Q: Which surface of the target, a PqiC family protein from Pseudomonas, does this minibinder cover?

Target: MRTSLVALFTSLVLLAGCRSAPVHYHTLTPLLSGPARTVQPTGNLLIERVTVPAQVDRTQIVVRQGVHGLAILETDWWGASLADELQGALVDQLNRHPAPASKTSLRVDVQRFDLVPGRYALLDVKWRLRTKRLTDSATTELNCQGIMQSPAGESVDDLVTAQQANVQAIAAMISEFTQASCKLPYGN

Starting binder: GSKVPIANGSKMELIVQTNGDPEVVIEFLKSLLRFVKRFAKDNDSDSEIKARVIHISKIRAKFKFDSVDTDDLIDKIEESIKKLQ

Co-folded model of the target and the binder:
């Protein structure tokens, strides 16, 4: 009777412990933003796609560990797919500026997305802008690659904050370049 | 311009490949110049931006430059605009 009660109690305790691990969700969208309501920029700007590297294309946040290691964090997750998080953060920033007068498409292909605890967050992004000129229907193409590196503390919150800053800097640059495309000499 | 919300000690490296008519390239370079000047104004001396800019023309004429720091980048952008005008 005592042995059976101890075995039953031990089994119940193990089951309860396995179910109670909390998950913390993180987003790349700044705190004061209107999340999730807009998946595309307003006006003449269209995001054709956002891609991320396979190594980080998962729900769990991935951090660098040691010289060659990756740690997949079991209890720290993105709020959506990483590509969707990036697209939402880009849309938020791009909507802070006037839309281009000419139809403009944007592709964003992330080459590196590195979170290095106690050192930095790194964002390596290729983007392509295609703008259709009003006067002759010619397409202007701009191909860019930017590598942003921001210092970061040890915590996941510090890493996400640093990567938010990297995304904002890239988005600010994209916004400047879309406005330059609108000033075509023939189209007025 | 727009503000660049970058933490102190941030580093940016750019590779920019552009095409089109000289007038389009000039407007792009002016836009890049505005961004780089804002970055330099908004960040401390530990923050840095450098770039490689490549103009690929349908005609044979090409230019490109590499910069070593933010001030060098500003100078090279301004020189490139002058050459294209």
């Amino acid at each position: 009777m005592r042995t059976s009660l101890v075995a039953l109690f031990t089994s119940l305790v193990l089951l309860a412990g396995c179910r109670s691990a909390p998950v913390h969700y993180h987003t790349l969208t700044p705190l004061l933003s209107g999340p999730a309501r807009t998946v595309q920029p307003t006006g003449n700007l269209l995001i054709e796609r956002v891609t991320v590297p396979a190594q980080v294309d998962r729900t769990q946040i991935v951090v660098r560990q040691g010289v060659h290691g990756l740690a997949i964090l079991e209890t720290d997750w993105w709020g959506a797919s990483l590509a969707d998080e990036l697209q939402g953060a880009l849309v938020d920033q791009l909507n802070r500026h006037p839309a281009p007068a000419s139809k403009t498409s944007l592709r964003v292909d992330v080459q590196r997305f590195d979170l290095v605890p106690g050192r930095y967050a790194l964002l390596d992004v290729k983007w392509r802008l295609r703008t259709k000129r009003l006067t002759d229907s010619a397409t202007t193409e701009l191909n860019c690659q930017g590598i942003m590196q921001s210092p970061a503390g040890e915590s996941v919150d510090d890493l996400v904050t640093a990567q938010q800053a990297n995304v904002q800097a890239i988005a600010a640059m994209i916004s400047e370049f879309t406005q330059a495309s609108c000033k075509l000499p023939y189209g007025n | 311009g727009s503000k660049v919300p970058i933490a102190n000690g941030s580093k940016m490296e750019l590779i920019v490949q552009t095409n089109g008519d000289p007038e389009v390239v000039i407007e792009f370079l002016k836009s890049l110049l505005r961004f780089v000047k804002r970055f330099a104004k908004d960040n401390d001396s530990d923050s840095e931006i450098k770039a490689r800019v490549i103009h690929i023309s349908k005609i044979r004429a090409k230019f490109k430059f590499d910069s070593v720091d933010t001030d060098d980048l500003i100078d090279k952008i301004e020189e490139s605009i002058k050459k294209l005008q």

A: It covers an exposed strand and the neighbouring helix. The binder's first strand pairs with the target backbone from Asn143 to Gln149, while its first helix lies against target Met173, Glu176 and Phe177. All structures and binding effects here are computed, not measured.

Q: Taking that design as the incumbent, the best so far, what does V4F do?

A: It is predicted to be neutral. Binder Val4, in the N-terminal loop, only grazes target Ala169. Phenylalanine makes fuller contact, to no evident advantage.

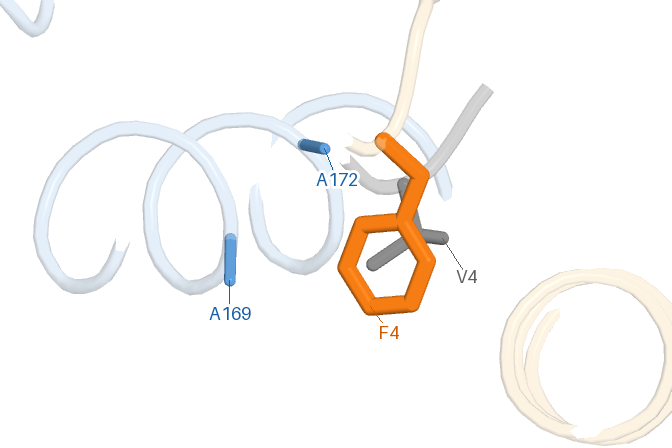
V4F, with the old side chain in gray, the new one in orange, and target Ala169 and Ala172 in blue. Only one of the repeated predictions is pictured each time, with dashes for its possible hydrogen bonds; a bond that most other predictions lack is treated as absent in the text.

Q: And T18L, in the first strand?

A: Predicted binding is essentially unchanged. Leucine is larger and more hydrophobic than threonine, yet it too only brushes target Leu142.

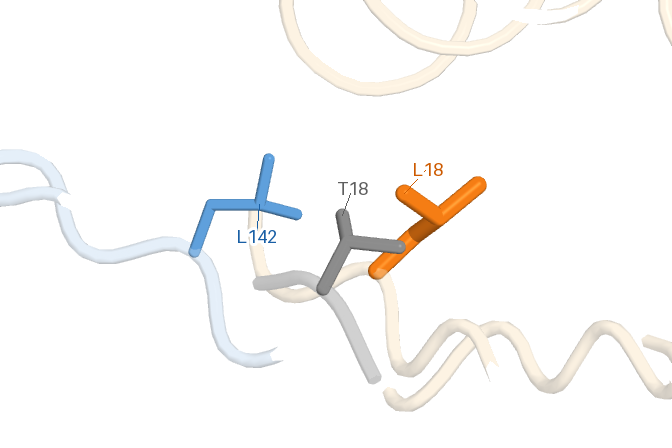
T18L beside target Leu142.

Q: What about S31T, in the first helix?

A: The modelled interface holds level. Threonine keeps the hydroxyl and the contact with target Glu176, and also reaches target Phe177, which binder Leu32 stops packing against. The starting design remains the incumbent.

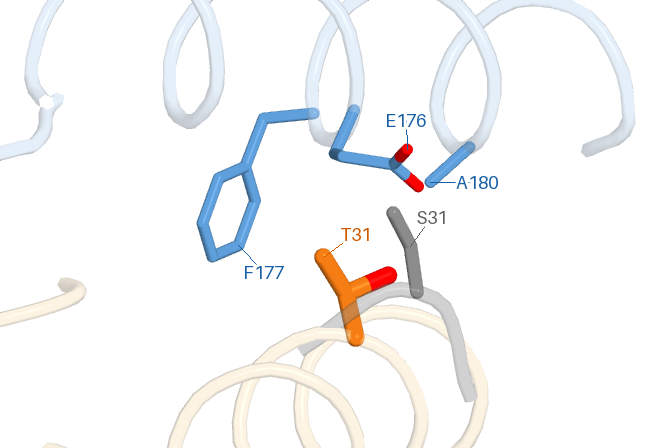
S31T with target Glu176, Phe177 and Ala180.

Q: How does V24A+F28W+S31D fare?

A: It is a poorer predicted binder. The original helix residues touch target Leu142, Glu176, Phe177 and Leu184, but the variant cannot be placed reliably. Crowding by tryptophan or repulsion between aspartate and target Glu176 is plausible, though neither is isolated.

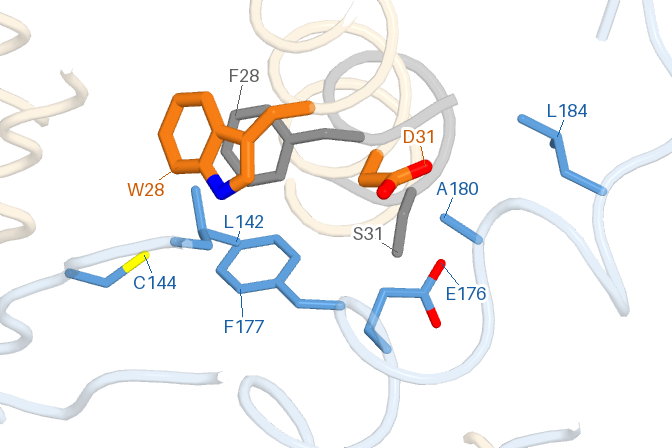
S31D and F28W with target Leu142, Glu176, Phe177 and Leu184.

Q: What happens with F28L?

A: The modelled interface improves, making this the incumbent. Leucine keeps phenylalanine's contacts with target Leu142 and Phe177 and adds Leu184, while binder Leu14 now reaches target Phe177. A smaller, branched side chain probably fits this hydrophobic patch better than a ring.

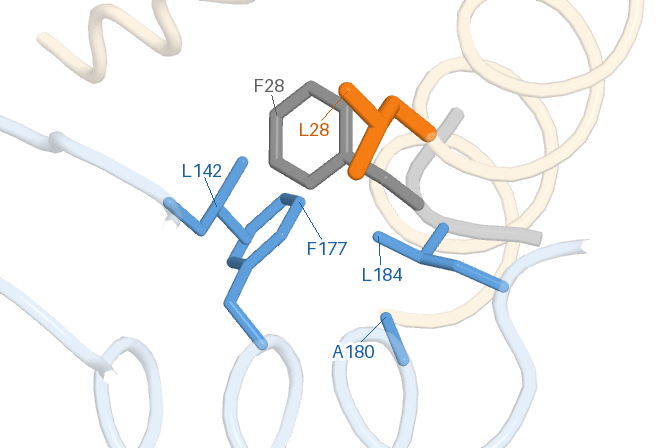
F28L among target Leu142, Phe177, Ala180 and Leu184.

Q: On that background, what does S31A do?

A: It is predicted to impair binding. Binder Ser31 now rests against target Glu176 and Phe177, and alanine keeps only Phe177. Since threonine is tolerated in the earlier trial, a small hydroxyl-bearing side chain may suit this partly polar spot.

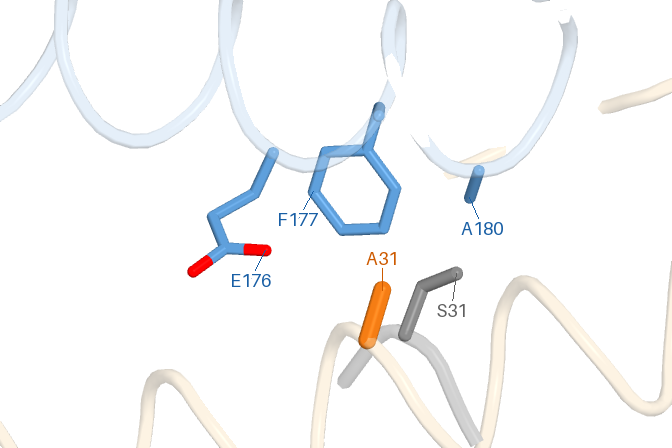
S31A next to target Glu176, Phe177 and Ala180.

Q: And K11Q+Q17T+L32F?

A: Predicted binding is much weaker. Both strand positions keep their backbone hydrogen bonds, but binder Gln11 loses lysine's packing against target Gln149, and binder Glu13 loses its packing against target Ile147. Binder residue 32 only skims target Phe177 either way. These modest changes do not explain so large a drop.

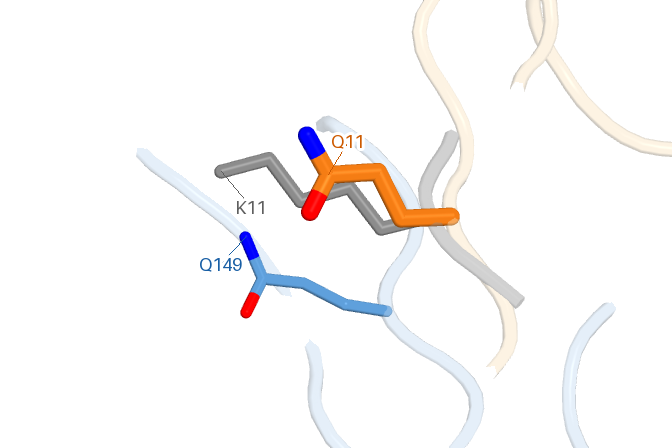
K11Q beside target Gln149.

Q: What comes of E13D+L14F+S31K?

A: The modelled interface deteriorates sharply. Binder Asp13 still meets target Ile147, and binder Phe14 touches target Trp127, Met173 and Phe177, as leucine does. Binder Lys31 trades contact with target Glu176 for a hydrogen bond to the Gln179 backbone. The ring may be too bulky, and aspartate generally suits strands poorly, but the causes cannot be separated.

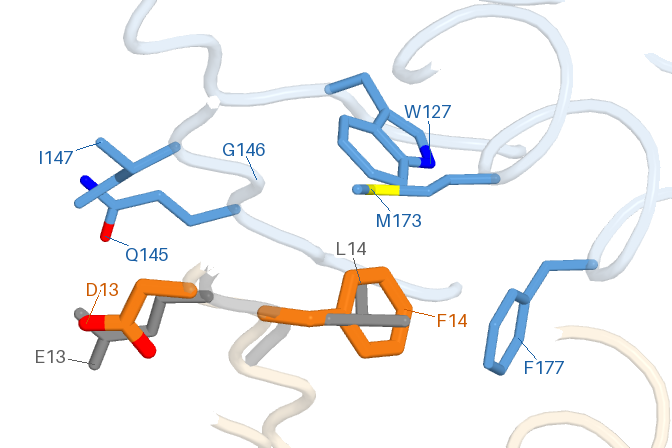
L14F and E13D with target Trp127, Ile147, Met173 and Phe177.

Q: What about I6W, in the N-terminal loop?

A: It is predicted to be deleterious. Tryptophan keeps isoleucine's contact with target Met148 and adds Ala169, while binder Ile15 stops packing against target Gln145. The large ring may disturb how the strand sits.

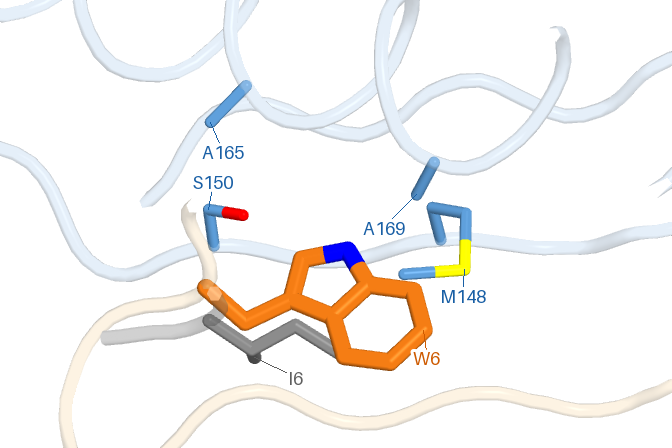
I6W near target Met148, Ser150, Ala165 and Ala169.

Q: How does N8D+D21G+V24T compare?

A: It is a better predicted binder and becomes the incumbent. Binder residue 8 still only grazes target Pro151, and binder residue 21 has no stable partner before or after. Binder Thr24 keeps valine's contact with target Leu184 but loses Pro185. The contacts leave the gain unexplained.

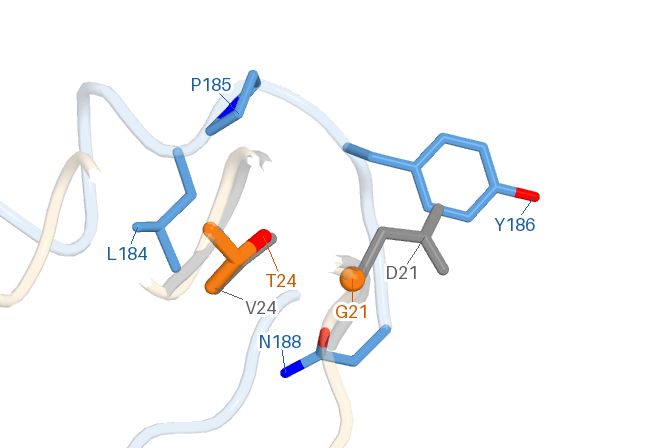
V24T and D21G with target Leu184, Pro185, Tyr186 and Asn188.

Q: And K11E+E13R+L32M?

A: Predicted binding stays about the same. Both charge reversals preserve the backbone hydrogen bonds to target Gln149 and Ile147, and methionine, like leucine, hardly reaches target Phe177. The pairing appears to need no particular charge at either position, although the reversals could offset each other.

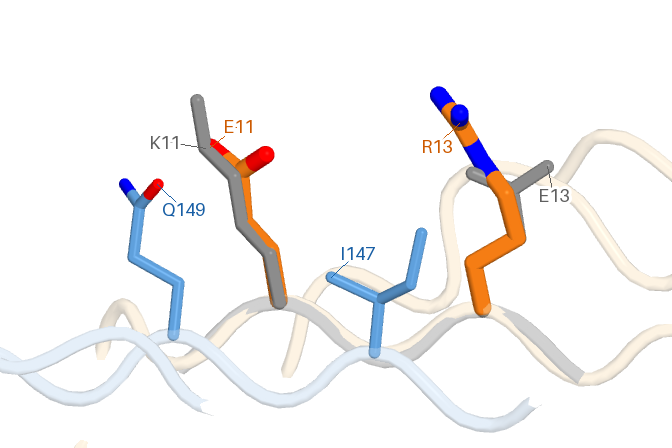
E13R and K11E alongside target Ile147 and Gln149.

Q: What does S2T+E13N+L14F do?

A: It is predicted to impair binding severely. Binder residue 2 swaps a hydrogen bond to the target Arg96 backbone for contact with His97. Binder Asn13 stays paired with target Ile147 but no longer packs against it, and binder Phe14 touches target Gly146 in place of Phe177. Both trials containing L14F fall steeply, which casts suspicion on the ring, but both also shorten binder residue 13.

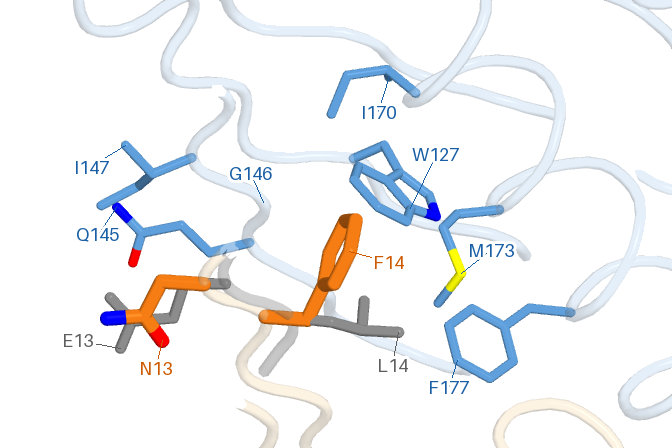
L14F and E13N with target Trp127, Gly146, Ile147, Met173 and Phe177.

Q: What about A40L+D44Q+I56E?

A: Predicted binding is stronger, and all three edits carry forward. None of these positions makes lasting contact with the target, before or after. Elsewhere, binder Pro5, Glu27 and Phe39 gain contacts with target Ala165, Lys183 and His97, respectively, while others lapse, including binder Ser31 with target Glu176. The effect is presumably indirect, perhaps through the placement of the helix.

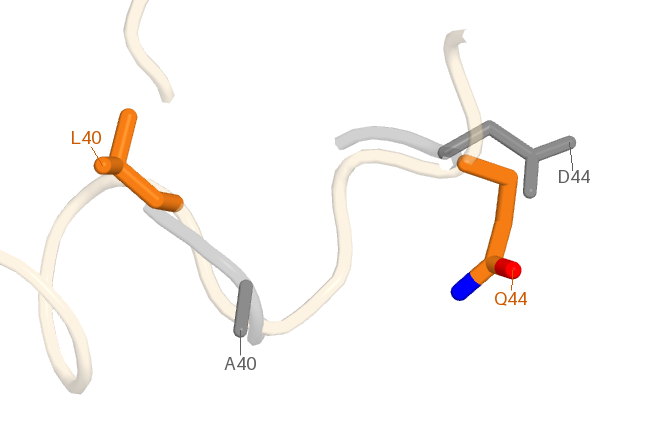
A40L and D44Q, with no target residue close enough to draw.

Q: How does E13I+Q17K+F39E fare?

A: The combination is predicted to be neutral, so the incumbent stays. The strand edits preserve pairing with target Ile147 and Asn143. In the helix, binder Glu39 keeps phenylalanine's contact with target Ala172 but loses His97.

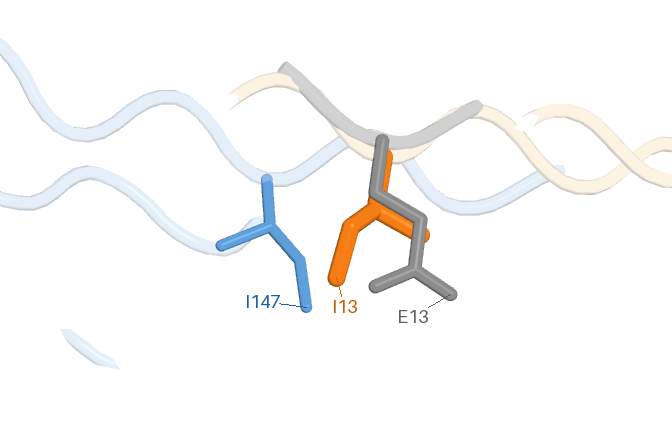
E13I beside target Ile147.

Q: And F39E alone?

A: It is predicted to be beneficial and joins the incumbent. Glutamate again keeps target Ala172 and gives up His97, and binder Ser31 regains target Glu176. A polar side chain may suit this spot better than an aromatic one. By inference, E13I+Q17K cancels that benefit in the previous trial.

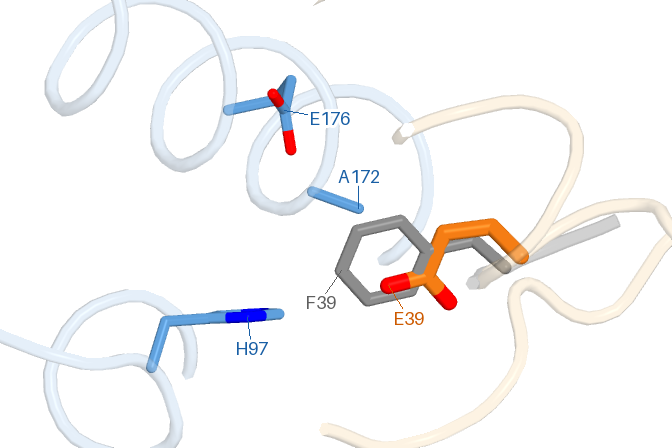
F39E with target His97, Ala172 and Glu176.

Q: What happens with V16N+E27N+R34H?

A: This is a far poorer predicted binder. In the incumbent, Val16 nestles against target Leu142, Cys144 and Phe177, binder Glu27 lies against target Lys183 and Leu184, and binder Arg34 forms a salt bridge with target Glu176. The variant's placement is too uncertain to assign contacts. An amide in a hydrophobic patch and removal of the bridging arginine are both plausible costs.

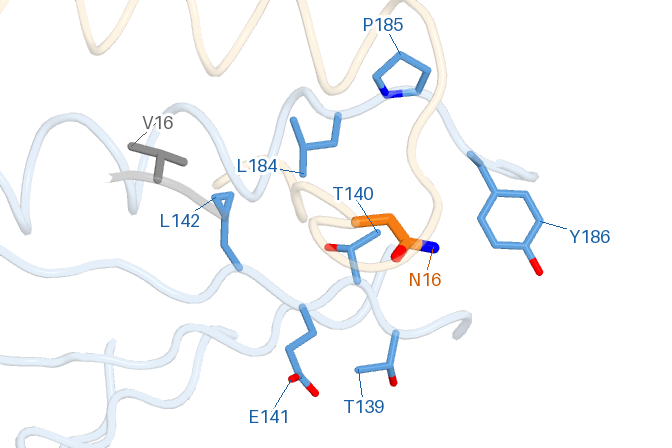
V16N, laid onto the earlier design's pose, near target Glu141, Leu142, Leu184 and Pro185.

Q: What about V4R?

A: The modelled interface deteriorates. Arginine gives up valine's packing against target Ala169 and only brushes Ala165 and Gln168, while binder Pro5 loses target Gln168. With phenylalanine tolerated earlier, this position seems to prefer a hydrophobic side chain.

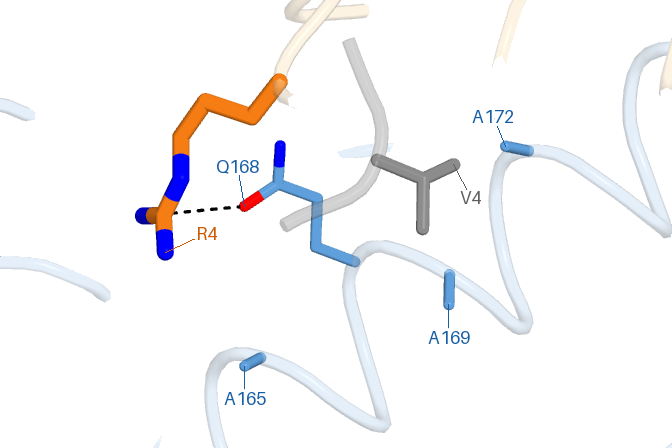
V4R near target Ala165, Gln168, Ala169 and Ala172.

Q: Which design is best overall?

A: The incumbent carrying N8D+D21G+V24T+F28L+F39E+A40L+D44Q+I56E, a far better predicted binder than the start.

Final binder: GSKVPIADGSKMELIVQTNGGPETVIELLKSLLRFVKRELKDNQSDSEIKARVIHESKIRAKFKFDSVDTDDLIDKIEESIKKLQ

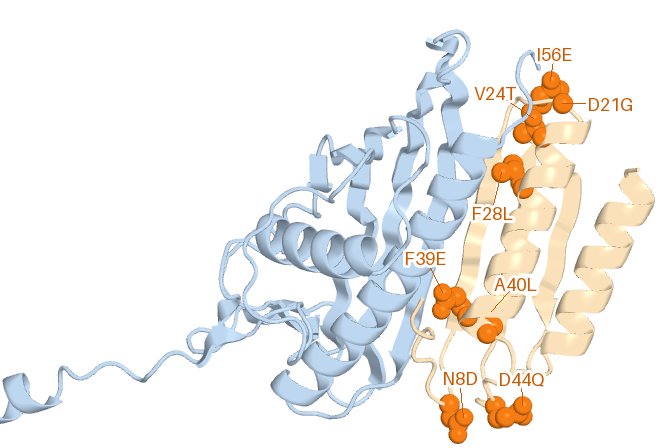
The final complex, with the target in pale blue, the binder in pale orange and the side chains that differ from the start as orange spheres.

Q: So what does this target want from a binder?

A: The predictions favor a strand whose residues 11, 13, 15 and 17 pair with the backbone of target Gln149, Ile147, Gln145 and Asn143. Between them, hydrophobic binder Met12, Leu14 and Val16 cover the patch around target Met173, Phe177 and Leu142.

On the binder's helix, they favor leucine at 28, a small hydroxyl-bearing residue at 31 and glutamate over phenylalanine at 39. Binder Phe35 covers target Ala172 and Met173, and binder Arg34 and Arg38 form salt bridges with target Glu176, though no trial isolates these.

They disfavor arginine at binder position 4, tryptophan at 6 and alanine at 31. Combined edits also suggest, less certainly, avoiding a ring at 14, a polar residue at 16 and tryptophan at 28. Added bulk or contact alone does not reliably strengthen predicted binding, and positions away from the interface can matter too.